Side-chain substitutions in a minibinder for a PqqD family protein

The starting design was a minibinder of 87 residues, modelled with its third strand lying along a strand of its target, a PqqD family protein from Actinomycetes. Its first helix and the loop after that strand rested against helical parts of the target.

Target sequence: MNIADETYIRALNLTVRRGEDGGLLLETYFGRYTLNRDARQVWQFIDGHRPVHVVAELVAEARGEDHDAVHGPVEELCERLAELGLLERA

Starting binder sequence: MIELEEFPLEVIIYFRESRELVEYSKRLRERLKGRARLELTLSAFGNEYNLKITFEPEEAEEVKREIRELLEEFRREVREREEEESQ

Modelled complex:
């Protein structure tokens, strides 16, 4: 499956709070999930209208980093978040 | 290497990759059926993938035993998967 072409939206039944060290704390009926500061950066570009490769490009621009180095980590995070039900297909 | 630290009222498991963290966590949640609280730590651009399990004192012995048993099963499955992929 090509995650880069998927468009995700944040799940509707999440409680989202600021976490320690600039990350996020996500809470659901099923559990708690802590995103580090860099994962929060990815999370904040996910708006229901951007395929993952666009999210990755925005993250790379925001970080001032090589675009080729950013796509893999962003895709992996999005895939895991979807598997956990924290992201849904738009 | 999947590593485990035990404390009186919590256990922390450190995973090598996010897929292992998610797979193990789903299985453990089903096995424990609410006897413990699970908190997953996910990272981007790093390698911090942790599961923290907390529980009440009266549950501690049983929960810790179940964590250890499932972790041994999980480690065997991971090794077998890696061996098959290497052939």
């Amino acid at each position: 499956m090509n995650i880069a072409d998927e468009t995700y939206i944040r799940a509707l039944n999440l409680t989202v709070r600021r976490g320690e060290d600039g990350g996020l704390l996500l809470e659901t009926y099923f559990g708690r999930y802590t995103l580090n500061r860099d994962a929060r950066q990815v999370w904040q570009f996910i708006d229901g209208h951007r395929p993952v490769h666009v999210v990755a490009e925005l993250v790379a621009e925001a970080r001032g980093e090589d675009h080729d180095a950013v796509h893999g980590p962003v895709e992996e995070l999005c895939e895991r978040l979807a598997e956990l039900g924290l992201l849904e297909r738009a | 290497m999947i590593e485990l630290e035990e404390f009186p009222l919590e256990v922390i498991i450190y995973f090598r990759e996010s897929r292992e963290l998610v797979e193990y966590s789903k299985r453990l949640r089903e096995r424990l059926k609410g006897r413990a609280r699970l908190e997953l730590t996910l990272s981007a651009f790093g390698n911090e993938y942790n599961l923290k399990i907390t529980f009440e004192p009266e549950e501690a012995e049983e929960v810790k035993r179940e964590i250890r048993e499932l972790l041994e099963e999980f480690r065997r499955e991971v090794r077998e998967r890696e061996e098959e992929e290497s052939q």

All structures here were predicted by computer, and every outcome was calculated from the predicted interface rather than measured.

In the binder's strand, Leu40 and Leu42 made backbone hydrogen bonds to the target's Arg32, Thr34 and Asn36. From the binder's helix, Ser18, Val22 and Lys26 faced the target helix bearing Glu76, Arg80, Glu83 and Leu84. In the binder's loop, Ser43 and Ala44 lay by the target's Asn36, while Phe45 lay against the target's Asp38, Val59, Arg63, Val70 and Pro73. Each mutant was built on the best design so far, called the baseline, and compared with it. Substitutions always refer to binder residues.

The first mutant was Arg29His/Leu42Met. Arg29, in the helix, had grazed the target's Phe30 and Tyr33, and Leu42 had rested against the target's Leu35. For this mutant, the predicted binding affinity declined. His29 still grazed Phe30, while Met42 kept its backbone bonds but traded Leu35 for the target's Leu81 and Leu84. Flexible, unbranched methionine may fit this leucine cluster less well, although either substitution could have been responsible.

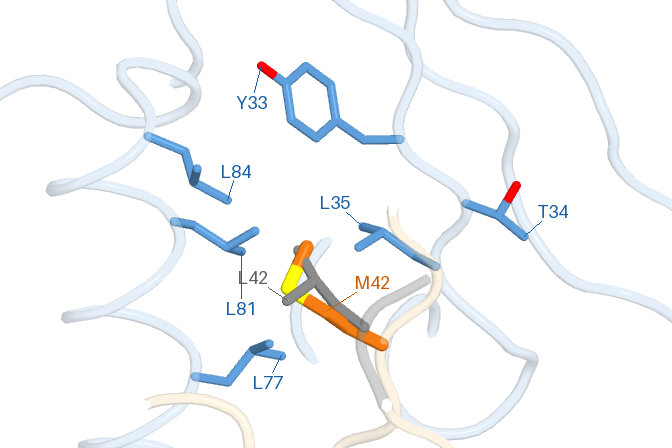
Leu42Met, with the old side chain in gray, the new one in orange, and target residues including Leu35, Leu81 and Leu84 in blue. Only one of the repeated predictions is pictured each time, with dashes for its possible hydrogen bonds; the text counts only contacts that most of the models share.

Ser43Pro replaced a loop serine that lay against the target's Asn36. According to the model, it probably left recognition of the target intact, and the baseline was unchanged. The proline only brushed the target's Asn36, Ala39 and Leu77. Binder Leu42 lost its backbone bond to Asn36 but met the target's Tyr33, and binder Ser18 gained a hydrogen bond to the target's Arg80, so gains and losses may have cancelled.

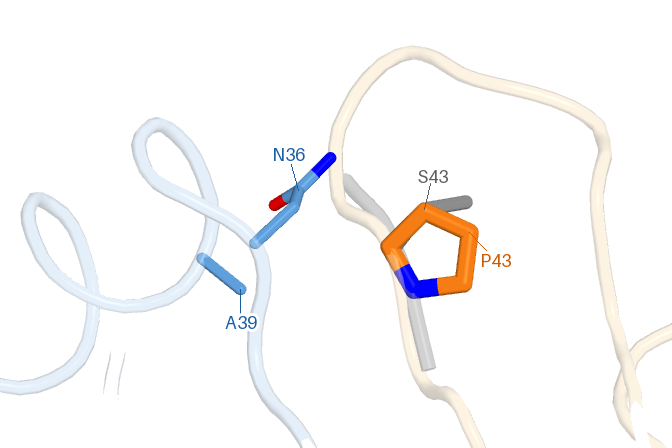
Ser43Pro beside the target's Asn36 and Ala39.

Arg29Lys/Leu40Lys changed the arginine near the target's Phe30 and a strand leucine seated against the target's Tyr33 and Leu84. Predicted binding worsened greatly. Lys29 hydrogen-bonded to the Phe30 backbone and Lys40 kept the leucine's neighbours, but binder Lys26 and Ala44 lost their hydrogen bonds to the target. Placing a charge between aromatic and aliphatic side chains was plausibly costly, though Leu40Lys was never tried alone.

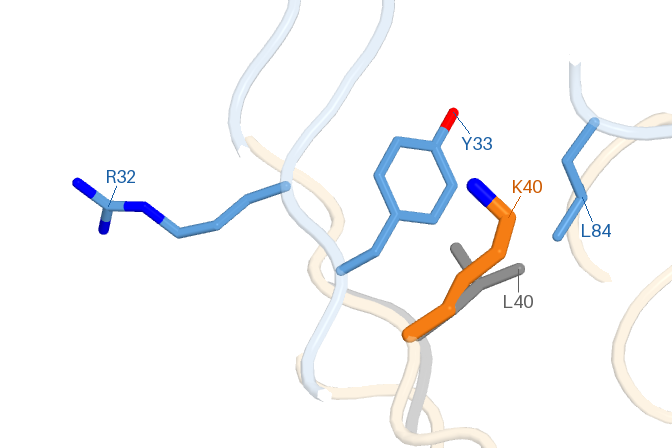
Leu40Lys with the target's Arg32, Tyr33 and Leu84.

Val22Phe altered the helix valine that sat against the target's Arg80 and Leu84. Here the substitution sharply lowered computed binding. Phe22 touched the same residues, but binder Leu40 lost contact with Leu84, binder Lys26 lost its bond to the target's Glu83 backbone, and the loop's hydrogen bonding shifted from target Asn36 to Asp38. The ring was probably too bulky for the space between the helices.

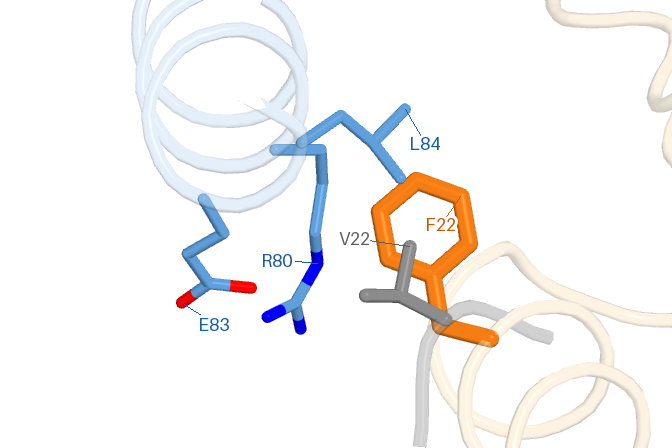
Val22Phe with the target's Arg80, Glu83 and Leu84.

Arg29Asp/Leu42Val replaced the arginine by the target's Phe30 and the leucine on the target's Leu35. Judged against the baseline, this mutant's modelled hold on the target was far looser. Asp29 settled against Phe30, while Val42 kept the strand pairing but no longer touched Leu35. Valine was probably too short, and the charge reversal at position 29 may have added to the cost.

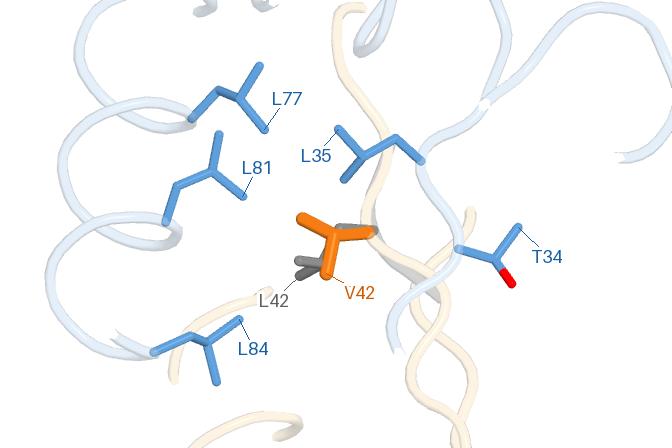
Leu42Val near the target's Leu35, Leu77, Leu81 and Leu84.

Ala44Leu changed a loop alanine that touched the target's Asp38 and Ala39 and bonded through its backbone to the target's Asn36. With the binder so modified, its predicted affinity rose, and this mutant became the baseline. Leu44 gave up the Asn36 bond and the Ala39 contact but reached the target's Val42, Pro73 and Val74, while binder Phe45 drew away from target Val59 and Val70. The longer side chain likely filled a nonpolar recess that alanine had left empty.

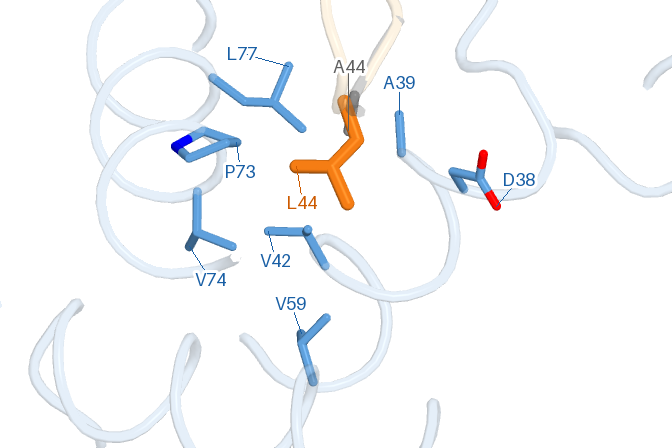
Ala44Leu among target residues including Asp38, Val42, Pro73 and Val74.

Glu39Lys/Leu42Ala was built on the design carrying Leu44. In the strand, Glu39 had lain against the target's Arg32 and hydrogen-bonded to its Thr34, and Leu42 had touched its Leu35. For this mutant, the computed affinity declined steeply. The binder could not be placed reliably on the target, so no new contacts could be read. Repulsion between lysine and Arg32, and the loss of leucine's nonpolar bulk, were both plausible causes.

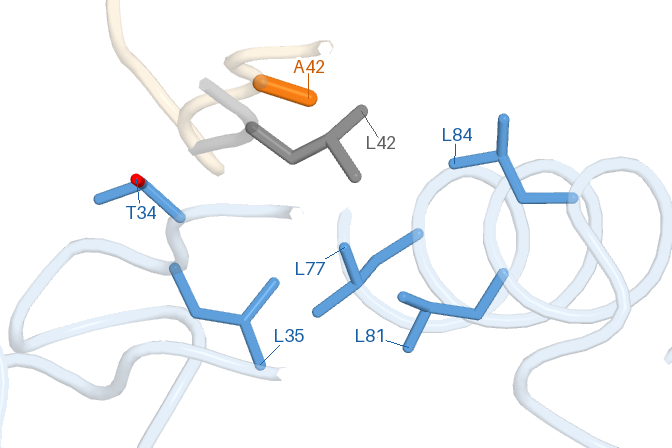
Leu42Ala with the target's Thr34, Leu35, Leu77, Leu81 and Leu84.

Val22Phe/Glu48Ser changed the valine on the target's Arg80 and Leu84 together with a loop glutamate that skimmed the target's Asn36. According to the model, the pair probably impaired recognition severely. Phe22 kept the valine's neighbours and Ser48 made no lasting contact, although binder Asn47 gained a hydrogen bond to Asn36. Since Val22Phe alone had fared similarly, the ring was the likelier cause.

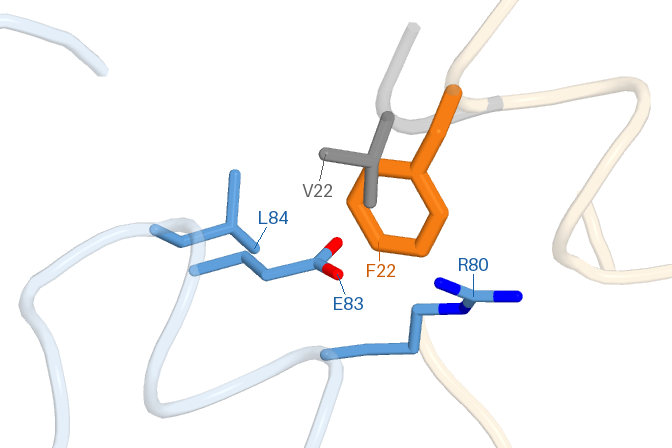
Val22Phe facing the target's Arg80, Glu83 and Leu84.

Arg37Gln replaced a strand arginine whose positive charge lay close to that of the target's Arg32. Predicted binding held about level, and the substitution was not carried forward. Gln37 had no persistent contact with the target. Any repulsion it relieved was probably weak, as it can be when water screens exposed charges.

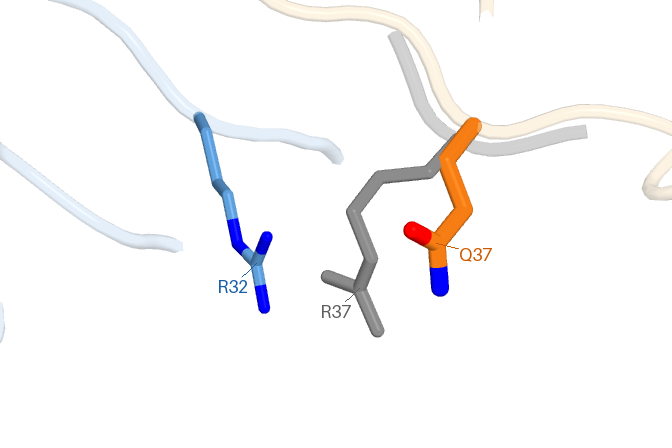
Arg37Gln near the target's Arg32.

Leu42Val, now on its own, changed the strand residue resting on the target's Leu35. Here it lowered modelled binding. Val42 again kept the backbone bonds and lost Leu35. The loop shifted too, with binder Leu44 gaining a backbone bond to target Asn36 and exchanging target Val42 for Ala39. Valine generally suits a strand, but reach into the target's leucine cluster seemed to matter more.

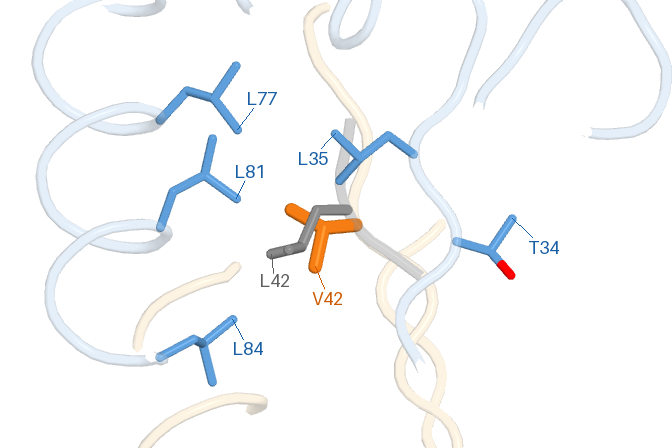
Leu42Val with target residues including Thr34, Leu35 and Leu81.

Leu44Ala/Glu48Arg changed the leucine touching the target's Asp38, Val42, Pro73 and Val74, and the glutamate near the target's Asn36. Relative to the baseline, the predicted hold on the target was looser. Ala44 and its neighbour Phe45 returned to their starting contacts, and Arg48 found no stable partner. Emptying the recess again was the simplest explanation, though a contribution from Arg48 could not be excluded.

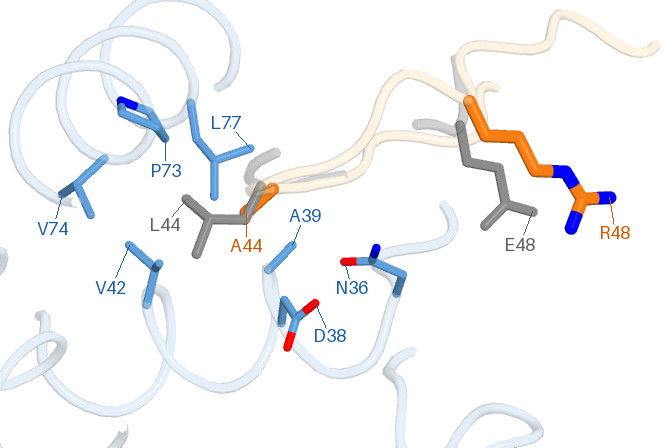
Leu44Ala/Glu48Arg with target residues including Asn36, Asp38, Val42, Pro73 and Val74.

Leu42Asn put an amide in place of the leucine against the target's Leu35. With this modification, the binder's expected affinity fell a long way, and the prediction gave no dependable arrangement of the complex. Asparagine resembles leucine in shape but is polar, so it probably found little among the target's leucines to compensate for leaving water.

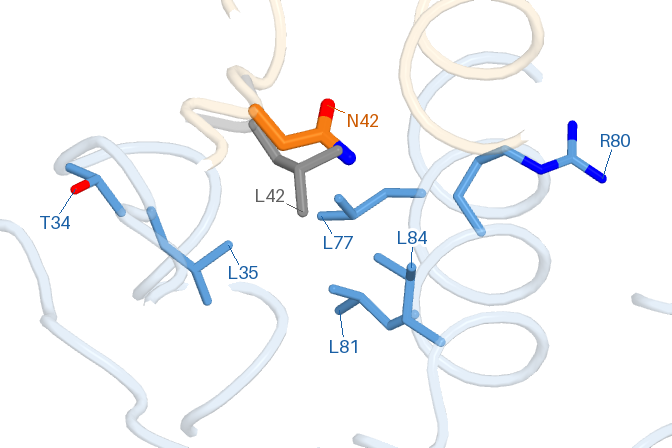
Leu42Asn with target residues including Leu35, Leu77, Leu81 and Leu84.

Leu44Thr exchanged the loop leucine that reached the target's Val42, Pro73 and Val74. For this mutant, the predicted affinity declined. Thr44 touched the target's Asp38, Ala39 and Leu77 and hydrogen-bonded to the Pro73 backbone, but lost Val42 and Val74. Like alanine, threonine was probably too small for the recess, and the new hydrogen bond apparently did not make up the difference.

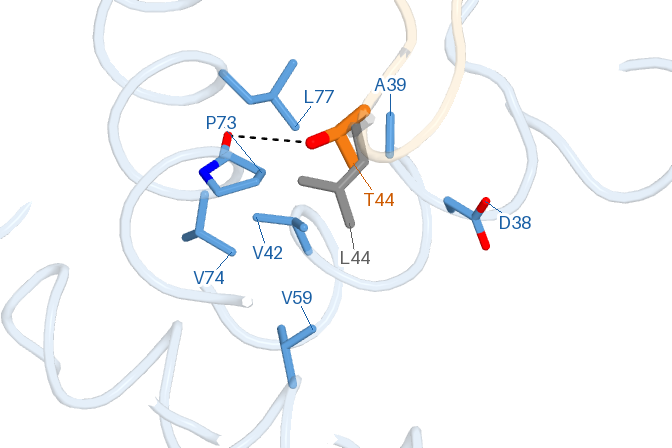
Leu44Thr among target residues including Asp38, Ala39, Val42, Pro73 and Leu77.

Lys26Leu/Thr41Ser changed a helix lysine that, in this baseline, only grazed the target's Glu83, and a strand threonine lying against the target's Thr34. According to the model, the pair probably enhanced recognition, and both substitutions joined Leu44 in the baseline. Leu26 lightly touched the target's Glu83 and Leu84, and Ser41 hydrogen-bonded to Thr34. Elsewhere, binder Glu39 formed a salt bridge with target Arg32, while binder Ser43 and Leu44 gained contact with target Asn36 and Leu77, respectively. The strand and loop may have seated better, but neither substitution could be credited separately.

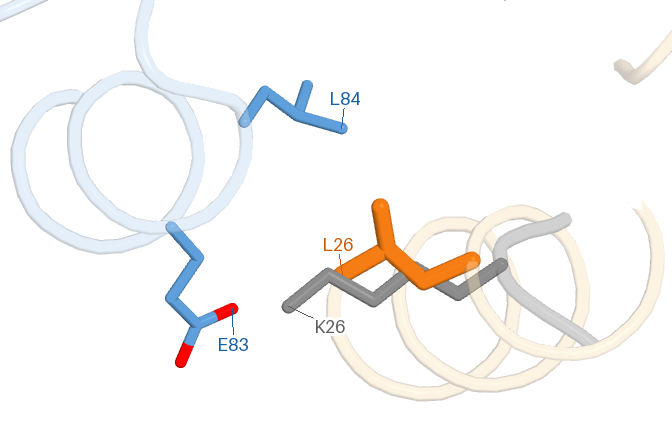
Lys26Leu beside the target's Glu83 and Leu84.

Ser18Asp/Arg29Ala altered the helix. Ser18 had hydrogen-bonded to the target's Glu76 and touched its Arg80, and Arg29 by then rested on its Phe30. Computed binding worsened. Asp18 stayed against Arg80 but brought a negative charge close to Glu76, Ala29 made no regular contact, and binder Glu39 lost its salt bridge. Either charge repulsion or the uncovering of Phe30 could have contributed.

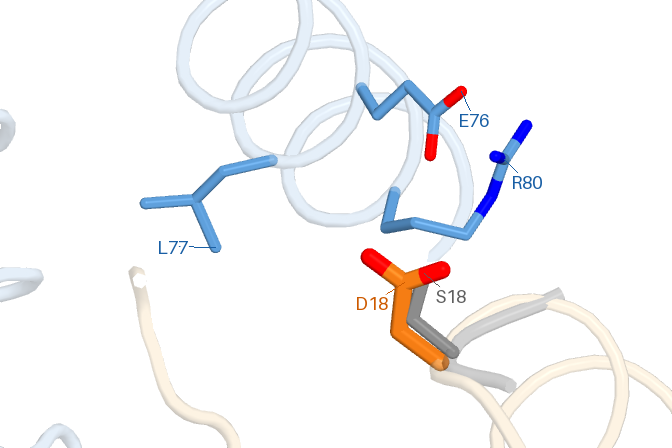
Ser18Asp with the target's Glu76, Leu77 and Arg80.

Leu38Ile/Leu42Met altered the strand, where Leu38 paired through its backbone with the target's Arg32 and Leu42 touched the target's Leu35. Here the pair lowered predicted binding. Both new residues kept their backbone bonds, and Met42 touched the target's Leu84 as well as Leu35, although binder Ser43 lost contact with target Asn36. These contacts did not clearly explain the result.

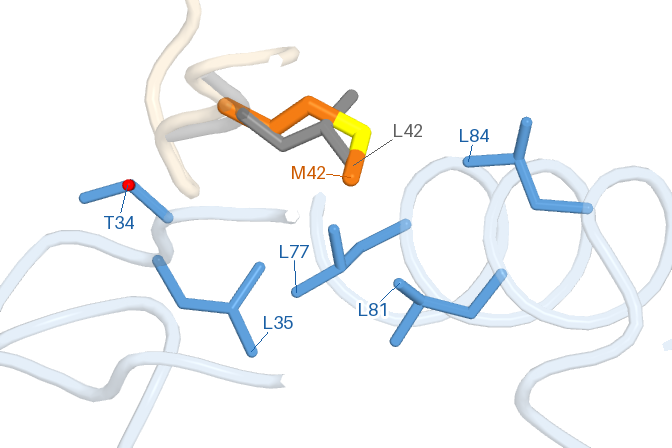
Leu42Met with target residues including Thr34, Leu35 and Leu84.

Val22Ile added a carbon to the helix side chain lying against the target's Arg80 and Leu84. Compared with the baseline, this mutant's predicted hold on the target was much looser. Ile22 kept those contacts and added the target's Glu83, so no lost contact accounted for the drop. Taken with Val22Phe, the result suggested that there was little room here for anything larger than valine.

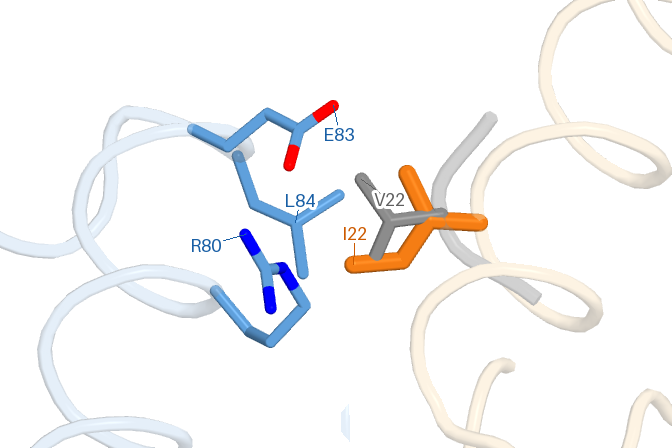
Val22Ile with the target's Arg80, Glu83 and Leu84.

The best design overall was therefore Lys26Leu/Thr41Ser/Ala44Leu. Its predicted binding was far better than that of the starting design, and its interface was modelled with confidence.

Final binder sequence: MIELEEFPLEVIIYFRESRELVEYSLRLRERLKGRARLELSLSLFGNEYNLKITFEPEEAEEVKREIRELLEEFRREVREREEEESQ

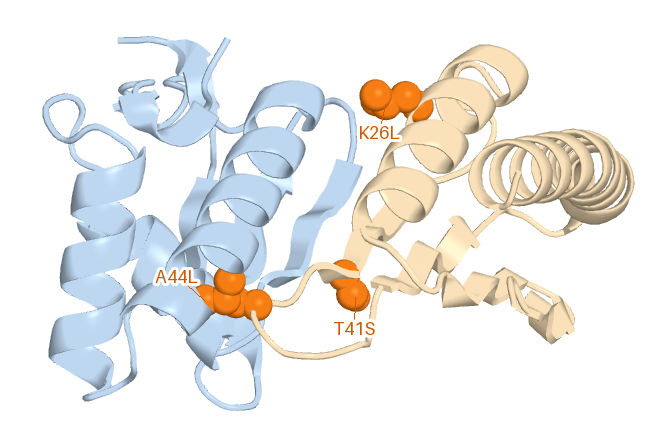
The whole final complex, with the target in pale blue, the binder in pale orange, and the side chains of Lys26Leu/Thr41Ser/Ala44Leu as orange spheres.

For this target, the predictions favored a binder strand, from position 38 to 42, paired with the target's backbone from Arg32 to Asn36. Backbone pairing alone did not suffice. The preferred strand carried leucine at 42 against the target's Leu35, where shorter or polar residues fared worse, as did both mutants containing methionine. On less direct evidence, it also needed a nonpolar residue such as leucine at 40, against the target's Tyr33 and Leu84. In the binder's loop, the predictions favored leucine at 44, long enough to reach the target's Val42, Pro73 and Val74, over alanine or threonine; the neighbouring Phe45 stayed at the interface but was never varied. In the binder's helix, they favored a compact valine at 22 and strongly disfavored isoleucine and phenylalanine.

The remaining preferences were less certain because they came from paired substitutions. The predictions favored binder Leu26 and Ser41 together, and were consistent with keeping binder Ser18, Arg29 and Glu39 opposite the target's Glu76, Phe30 and Arg32, respectively. Binder positions 37 and 43 each tolerated the one substitution tried alone there. Beyond avoiding added bulk at 22 and shorter side chains at 42 and 44, the predictions tentatively argued against an acid at 18, a positive charge at 39 and a charged side chain at 40.